A tryptophan on one strand of Imm1, an immunity protein from Anaerolineae, sits among tyrosines and aliphatic side chains, with charged loops nearby. This surface is the target of a 113-residue nanobody. All structures and binding effects described here are computed, and none has been measured.

Target sequence: MLVLATWPPMAIITEPSKEHIKAAIHALDNETHLGLSLFQADEKSEREERIVVMGGERVYAAYWPTSAEEPSFYLRDNSADTLAQVLINYGDQGELAYPAQETVEQEIALEEILYFMRHRRISAYGAWVPYETT

Starting nanobody: EVQLVESGGGVVQPGGSLRLSCVASRISFSLYYMAWYRQTPGNQRDWLATIVFGDRTMYADSVKGRFTVSRDNAKNTVYLQMNSLRPEDTALYYCRDYFTDYWGQGTLVTVSS

Folding the sequences together gives this model.
């Protein structure tokens, strides 16, 4: 079962439509709508593959596989200024600065979430890079 | 079924140190948004520290410089190192997986002479 979660406040939509996903991505404003995730839940509440997106005009996007032994990935934009930073808002916990190259435009994250929704895997041709390269 | 188990609480004198552990049974902490909270009787849970993807950390002002959150992915464990403890740090300490909104049972810390 696919689940879309958004925050704040924490809210869920089970079996979300494409329209639910588009609306959630476009609502991200790094201010009052901070983040979302799309994941597969099972009956045993075991962790499933997920994508998380946080930010506003530019977003940090990451993918976690079900196994801790497999790498997690993030979306990278090599065309972004190597010295620029994007502040990602974590609400009352504060803000974190991310290199701009570790963020993407909302539309790129949307395309990748829709791919995951259809295929239950991340795209081989997307801008995904592993965090834990050797 | 995700389970979070806190441990390492106890009684310590003011100025002392404790290290709390939060063990996750089936979650890789390198994949999650994990936080520490504490609670005194009759009050809401207070946020203390957060560790996010890529080992980035955030701290409440009340504990900044005294508490350190860290992660050991091989052990599926998040730690809270608490130094320079004060009587007002006496509380039940919880870890939280923010994405699933699971909480542990808590571990009690008492700072008393």
């Amino acid at each position: 079962m696919l689940v879309l979660a958004t925050w704040p406040p924490m809210a869920i939509i089970t079996e979300p439509s494409k329209e639910h996903i588009k609306a959630a991505i476009h609502a991200l404003d790094n201010e009052t709508h901070l983040g979302l995730s799309l994941f597969q839940a099972d009956e045993k509440s075991e962790r499933e593959e997920r994508i998380v997106v946080m930010g506003g005009e530019r977003v940090y996007a990451a993918y976690w596989p079900t196994s801790a032994e497999e790498p997690s990935f993030y979306l990278r934009d090599n065309s972004a200024d190597t010295l620029a930073q994007v502040l990602i808002n974590y609400g009352d916990q504060g803000e974190l600065a991310y290199p701009a190259q570790e963020t993407v435009e909302q539309e790129i994250a949307l395309e990748e979430i829709l791919y995951f929704m259809r295929h239950r895997r991340i795209s081989a041709y997307g801008a995904w890079v592993p965090y834990e390269t050797t | 079924e995700v389970q979070l188990v806190e441990s390492g609480g106890g009684v310590v004198q003011p100025g002392g140190s404790l290290r709390l552990s939060c063990v996750a049974s089936r979650i890789s902490f390198s994949l999650y948004y994990m936080a520490w909270y504490r609670q005194t009787p009759g009050n809401q849970r207070d946020w203390l520290a957060t560790i996010v993807f890529g080992d980035r950390t955030m701290y409440a002002d009340s504990v900044k410089g005294r508490f350190t959150v860290s992660r050991d992915n091989a052990k599926n464990t998040v730690y809270l190192q608490m130094n320079s403890l004060r009587p007002e740090d006496t509380a039940l300490y919880y870890c939280r997986d923010y994405f699933t909104d699971y909480w542990g049972q808590g571990t009690l810390v008492t700072v008393s002479s």

Residues are numbered sequentially along each chain, not by an antibody scheme. At the outset, the binder's CDR2 lays Phe53 against the target's Trp64 and neighbouring rings, while its Val52 and Met58 rest on the target's Tyr90. Binder residues Tyr33 and Thr50 hydrogen-bond to the target's Gln93. Each trial alters the parent, the best design so far, and all substitutions are in the binder.

The first trial, methionine 58 to histidine, scores below the parent. Methionine spans the target's Tyr90, Gln93 and Leu96, whereas histidine keeps only Leu96. The pose shifts, gaining bonds to the target's Asp92 but losing the hydrogen bond from the binder's Tyr33 to Gln93. A flexible, nonpolar chain appears to fit here better than a polar ring.

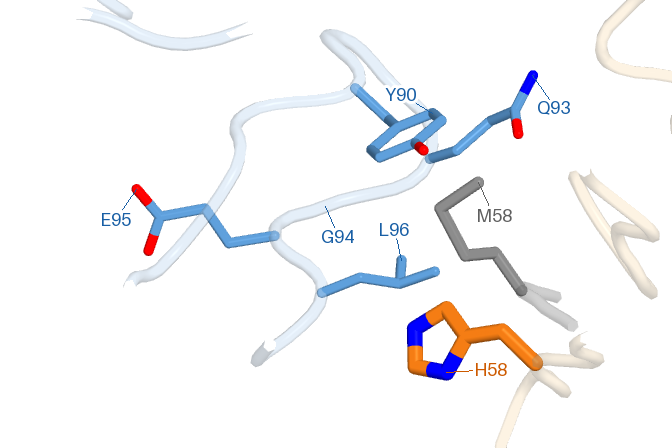
Methionine 58 to histidine near target Tyr90, Gln93 and Leu96, with the old side chain gray, the new one orange and target residues blue. Each close-up shows one of several predicted models, with close polar atoms joined by dashes; a bond that most other predictions lack is treated as absent in the text.

Serine 28 to phenylalanine, valine 52 to glutamine and tyrosine 98 to valine together score far below the parent. No reliable pose emerges, so the cause is unclear. In the parent, the serine touches the target's Ala68 and the valine its Tyr90, a contact that polar glutamine may suit poorly.

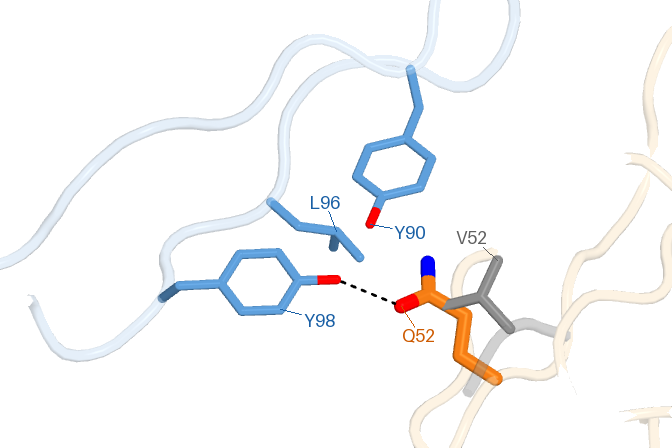
Valine 52 to glutamine, with target Tyr90, Leu96 and Tyr98.

With arginine 26 to histidine, valine 52 to isoleucine and methionine 58 to serine, the design falls far below the parent. Its placement is uncertain, but the substitutions remove the charge that pairs with the target's Glu46 and reshape two side chains lying on its Tyr90.

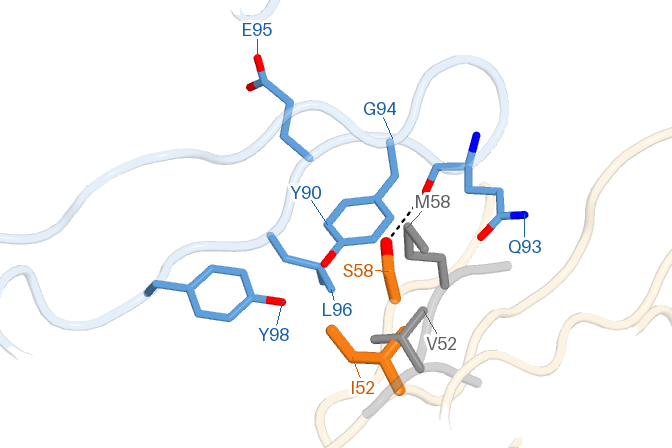
Methionine 58 to serine and valine 52 to isoleucine, with target Tyr90, Gln93 and Leu96.

Serine 30 to tyrosine, tyrosine 33 to lysine and phenylalanine 53 to tyrosine also score far below the parent. The model cannot settle on a pose. Putting a charge beside the target's Tyr90 could be costly, as could adding a hydroxyl among its Tyr60, Ala62 and Trp64.

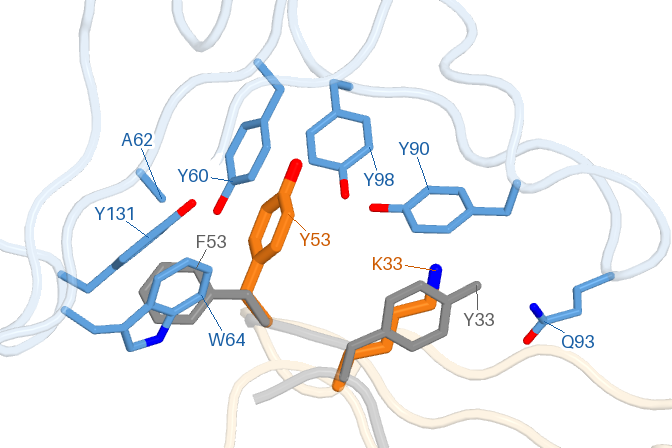
Phenylalanine 53 to tyrosine and tyrosine 33 to lysine, laid onto the parent's pose, with target Tyr60, Trp64 and Tyr90.

Serine 30 to glutamine, threonine 57 to phenylalanine and threonine 100 to aspartate score about level with the parent, which is retained. Glutamine reaches the target's Ala68, while phenylalanine, like threonine, only grazes its Leu96. Aspartate forms a salt bridge with the target's Arg50 but lies near its Glu48, so attraction and repulsion may cancel.

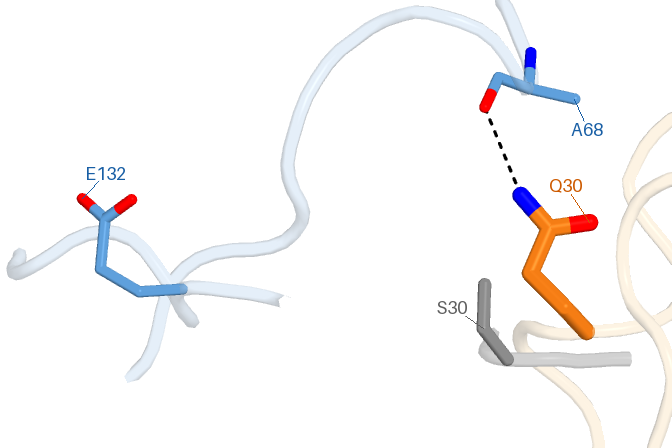
Serine 30 to glutamine, with target Ala68 and Glu132.

Serine 30 to arginine, on its own, scores above the parent and is carried forward. Serine scarcely reaches the target's Trp64, whereas arginine lies against both Trp64 and Ala68. No salt bridge appears, so the predicted gain probably comes from the longer chain covering more surface.

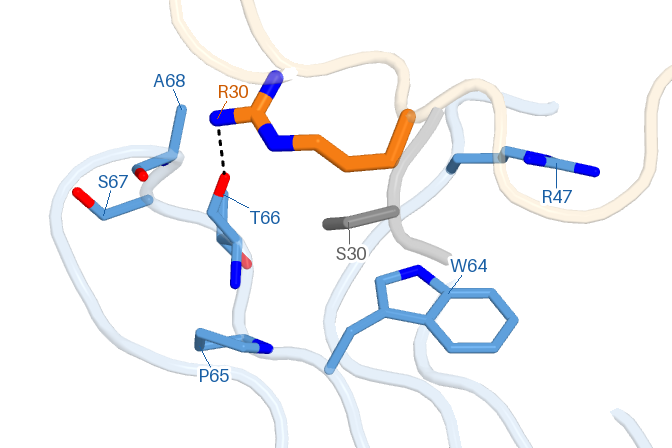
Serine 30 to arginine, with the old binder laid onto the new pose, beside target Trp64 and Ala68.

A trial combining arginine 26 to lysine, tyrosine 32 to phenylalanine, tyrosine 33 to lysine and glycine 54 to lysine scores far below the parent. The binder's Phe32 spreads from the target's Trp64 onto its Val52, Met54 and Tyr60, and the new Lys54 pairs with the target's Glu102. However, the binder's Lys26 loosens from the target's Glu46, and its Lys33 stays on Tyr90 without the hydrogen bond to Gln93. A charge on that aromatic surface may outweigh the added contacts.

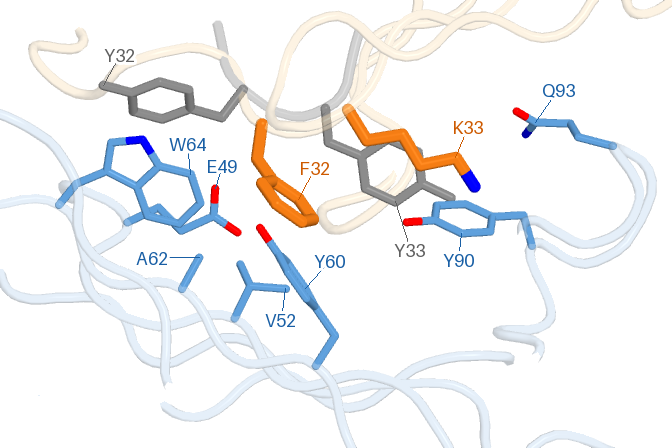
Tyrosine 32 to phenylalanine and tyrosine 33 to lysine, with target Trp64, Tyr90 and Gln93.

Valine 52 to leucine, phenylalanine 53 to glutamate and tyrosine 98 to leucine yield a design that scores below the parent. The binder's Leu52 preserves contact with the target's Tyr90, but its Leu98 loses tyrosine's hydrogen bond to Gln93. Glutamate trades the target's Val52, Tyr60, Ala62 and Trp64 for its Ser72 and Tyr131, plausibly because a carboxylate fits that nonpolar patch badly.

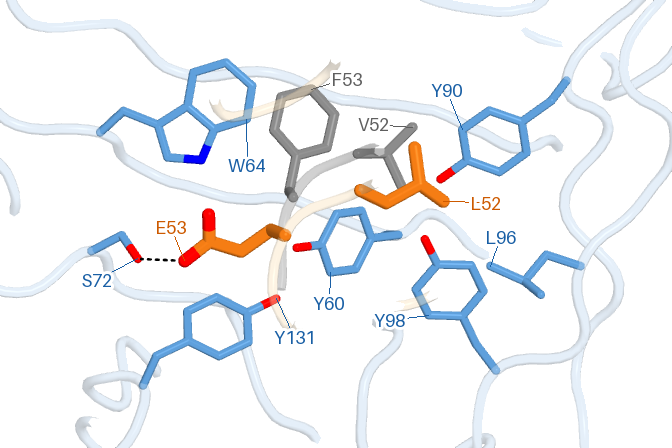
Phenylalanine 53 to glutamate and valine 52 to leucine, with target Trp64, Ser72, Tyr90 and Tyr131.

Arginine 26 to lysine, phenylalanine 29 to tyrosine, phenylalanine 53 to methionine and phenylalanine 99 to valine score above the parent, and all four are kept. Lysine adds a salt bridge to the target's Glu48, while tyrosine stays peripheral. Methionine retains the target's Ala62 and Trp64 and reaches its Ser72 and Tyr131, and valine still meets its Trp7 and Val52. The pose shifts, bringing the binder's Tyr33 onto Trp64 as its Trp47 takes over a hydrogen bond to Gln93. Smaller nonpolar side chains may permit this reseating, although no single substitution can be credited.

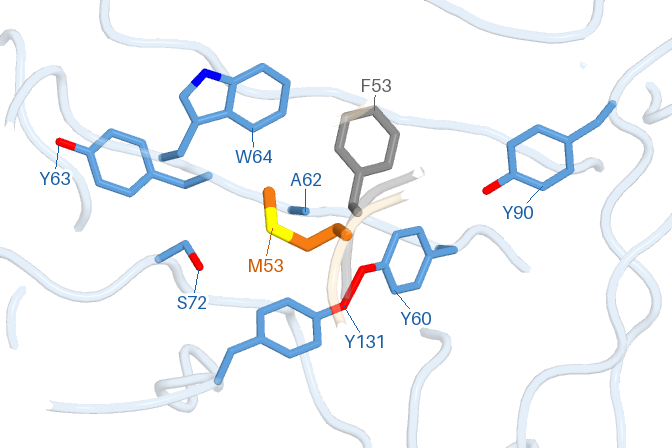
Phenylalanine 53 to methionine, with target Ala62, Trp64, Ser72 and Tyr131.

Isoleucine 27 to leucine, threonine 50 to tyrosine, glycine 54 to leucine and aspartate 101 to threonine score far below the parent. No dependable complex is predicted. Of the replaced residues, only threonine is closely engaged, hydrogen-bonding to the target's Gln93, and a large ring may not fit in its place.

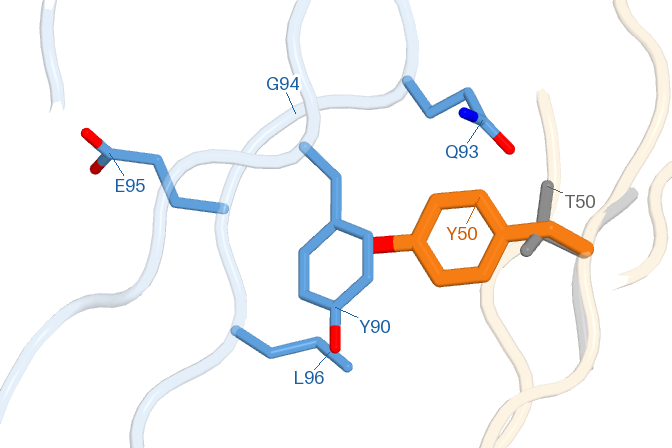
Threonine 50 to tyrosine, laid onto the parent's pose, with target Tyr90, Gln93 and Leu96.

Tyrosine 33 to arginine, valine 52 to aspartate and methionine 58 to asparagine leave the design far below the parent. Arginine loses the target's Trp64, and both aspartate and asparagine leave its Tyr90. They instead hydrogen-bond to the target's Tyr98 and to the backbone of its Gln93 and Glu95, respectively, which seems a poor exchange for nonpolar packing.

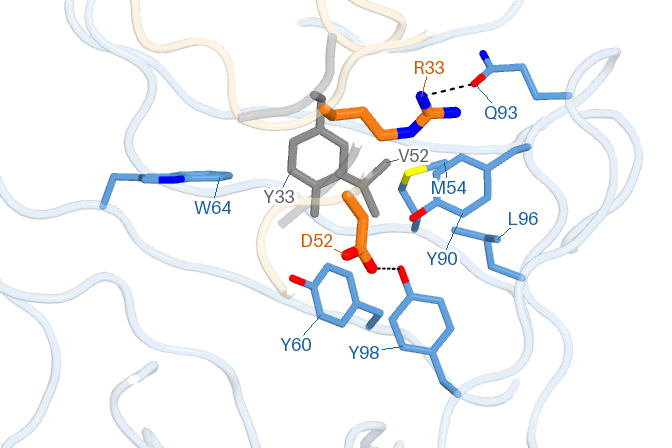
Tyrosine 33 to arginine and valine 52 to aspartate, with target Trp64, Tyr90 and Tyr98.

The combination of tyrosine 29 to arginine, threonine 50 to arginine, arginine 96 to glycine and aspartate 101 to glutamate scores far below the parent. Its pose is unresolved. Threonine is again the only close partner of the target to be replaced, and arginine may crowd Gln93, though glycine could also destabilize the base of CDR3.

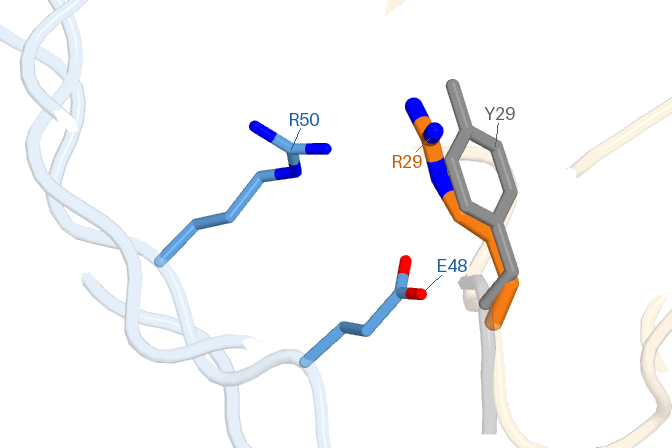
Tyrosine 29 to arginine, laid onto the parent's pose, with target Glu48 and Arg50.

Tyrosine 32 to phenylalanine alone scores below the parent. Either ring rests on the target's Trp64, yet the binder's Tyr33 now loses Trp64, and its Tyr98 loses the target's Met54 and Tyr90. The hydroxyl may help position the binder, but the local contacts do not show how.

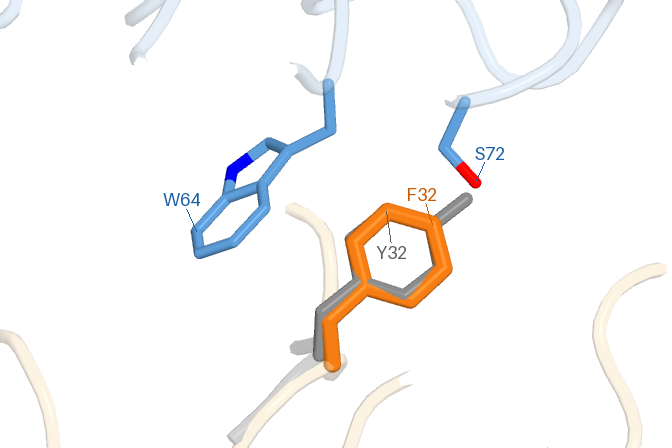
Tyrosine 32 to phenylalanine, with target Trp64 and Ser72.

Serine 28 to threonine, tyrosine 32 to histidine, tyrosine 33 to asparagine and threonine 57 to serine score on a par with the parent and are not adopted. Histidine keeps the target's Trp64 and adds a hydrogen bond to its Ser72. Asparagine holds Trp64 but not Tyr90, the new threonine loses a backbone hydrogen bond to the target's Glu46, and the new serine remains marginal. Gains and losses apparently balance.

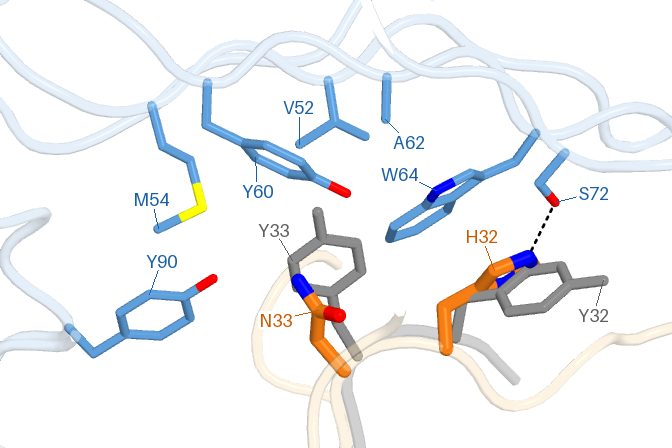
Tyrosine 33 to asparagine and tyrosine 32 to histidine, with target Trp64, Ser72 and Tyr90.

After tyrosine 33 to leucine, valine 52 to serine and threonine 100 to lysine, the design scores far below the parent. Leucine gives up the target's Trp64, and serine only brushes its Tyr90, thinning the nonpolar core. Lysine pairs with the target's Glu48 but also approaches the like charge of its Arg50.

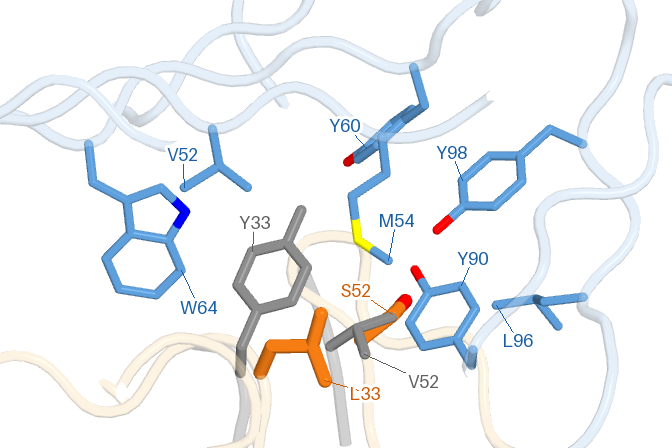
Tyrosine 33 to leucine and valine 52 to serine, with target Trp64, Tyr90 and Leu96.

Threonine 50 to valine, valine 52 to threonine and threonine 100 to isoleucine score far below the parent. The first two preserve shape but exchange polarity, removing a hydrogen bond to the target's Gln93 and placing a hydroxyl by its Tyr90. Isoleucine makes only glancing contacts, which suggests that the position of the hydroxyl matters.

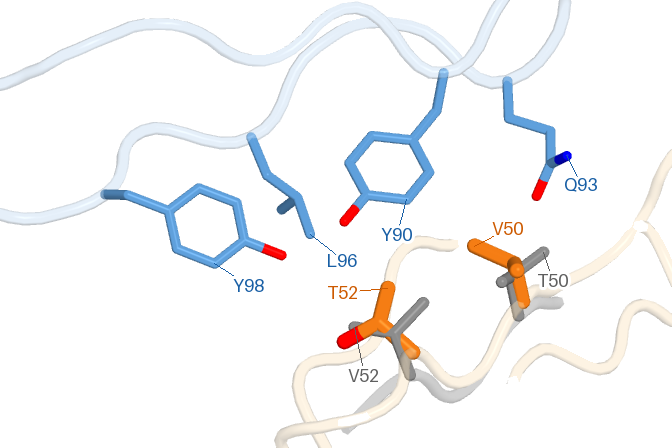
Valine 52 to threonine and threonine 50 to valine, with target Tyr90 and Gln93.

Arginine 30 to valine, tyrosine 33 to phenylalanine and threonine 100 to aspartate score above the parent and are carried forward. Valine keeps the target's Trp64 and Ala68, while phenylalanine extends from Trp64 and Tyr90 onto the target's Met54 and Tyr60. Where threonine made little contact, aspartate forms salt bridges with the target's Arg47 and Arg50. The binder's Tyr37 and Arg96 also engage the target's Asp92. Broader packing and matched charges probably share the credit.

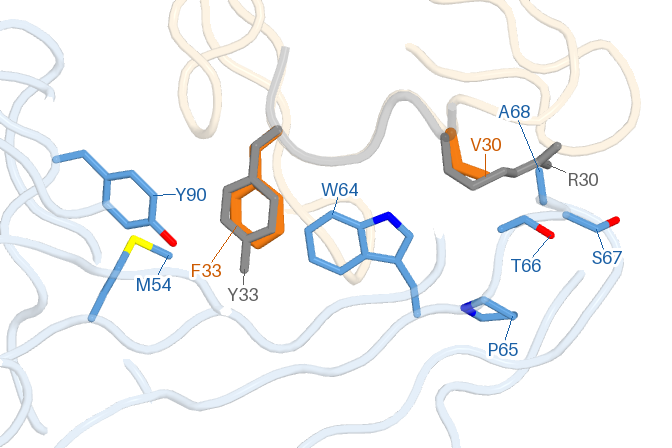
Tyrosine 33 to phenylalanine and arginine 30 to valine, with target Met54, Trp64, Ala68 and Tyr90.

This design is the best overall, scoring far above the starting nanobody with a confidently predicted interface.

Final sequence: EVQLVESGGGVVQPGGSLRLSCVASKISYVLYFMAWYRQTPGNQRDWLATIVMGDRTMYADSVKGRFTVSRDNAKNTVYLQMNSLRPEDTALYYCRDYVDDYWGQGTLVTVSS

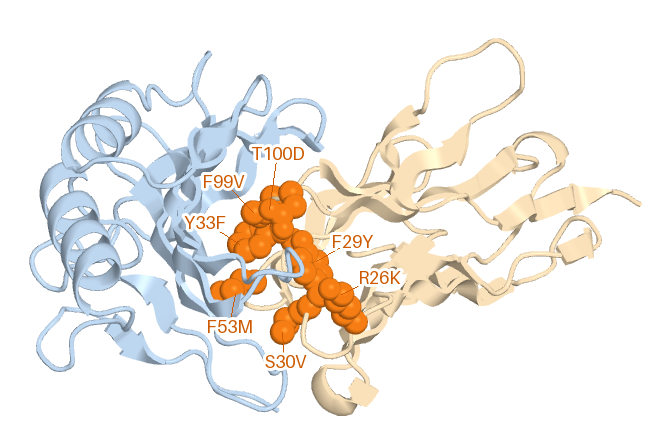
The final complex, with the target pale blue, the binder pale orange and side chains that differ from the start as orange spheres.

The predictions favor a binder that covers the target's Trp64 and Tyr90 with nonpolar surface. Binder position 33 suits an aromatic ring spanning both, position 32 a ring with a polar group, and position 30 a side chain that packs on Trp64 and Ala68, as arginine and valine do. Methionine at 53 and 58 and valine at 52 and 99 extend this core. Around it, the favored binder keeps Thr50 hydrogen-bonded to the target's Gln93, sets Asp100 against the target's Arg47 and Arg50, and meets its Asp92 with Tyr37 and Arg96.

The predictions disfavor charges at binder positions 33, 52 and 53, polar replacements at 58, and loss of the hydroxyl at 32. Every trial that replaces the binder's Thr50 or Val52 scores below its parent. Only the preferences for arginine over serine at 30, tyrosine over phenylalanine at 32 and methionine over histidine at 58 rest on single substitutions; the others are inferred from combinations and modelled contacts.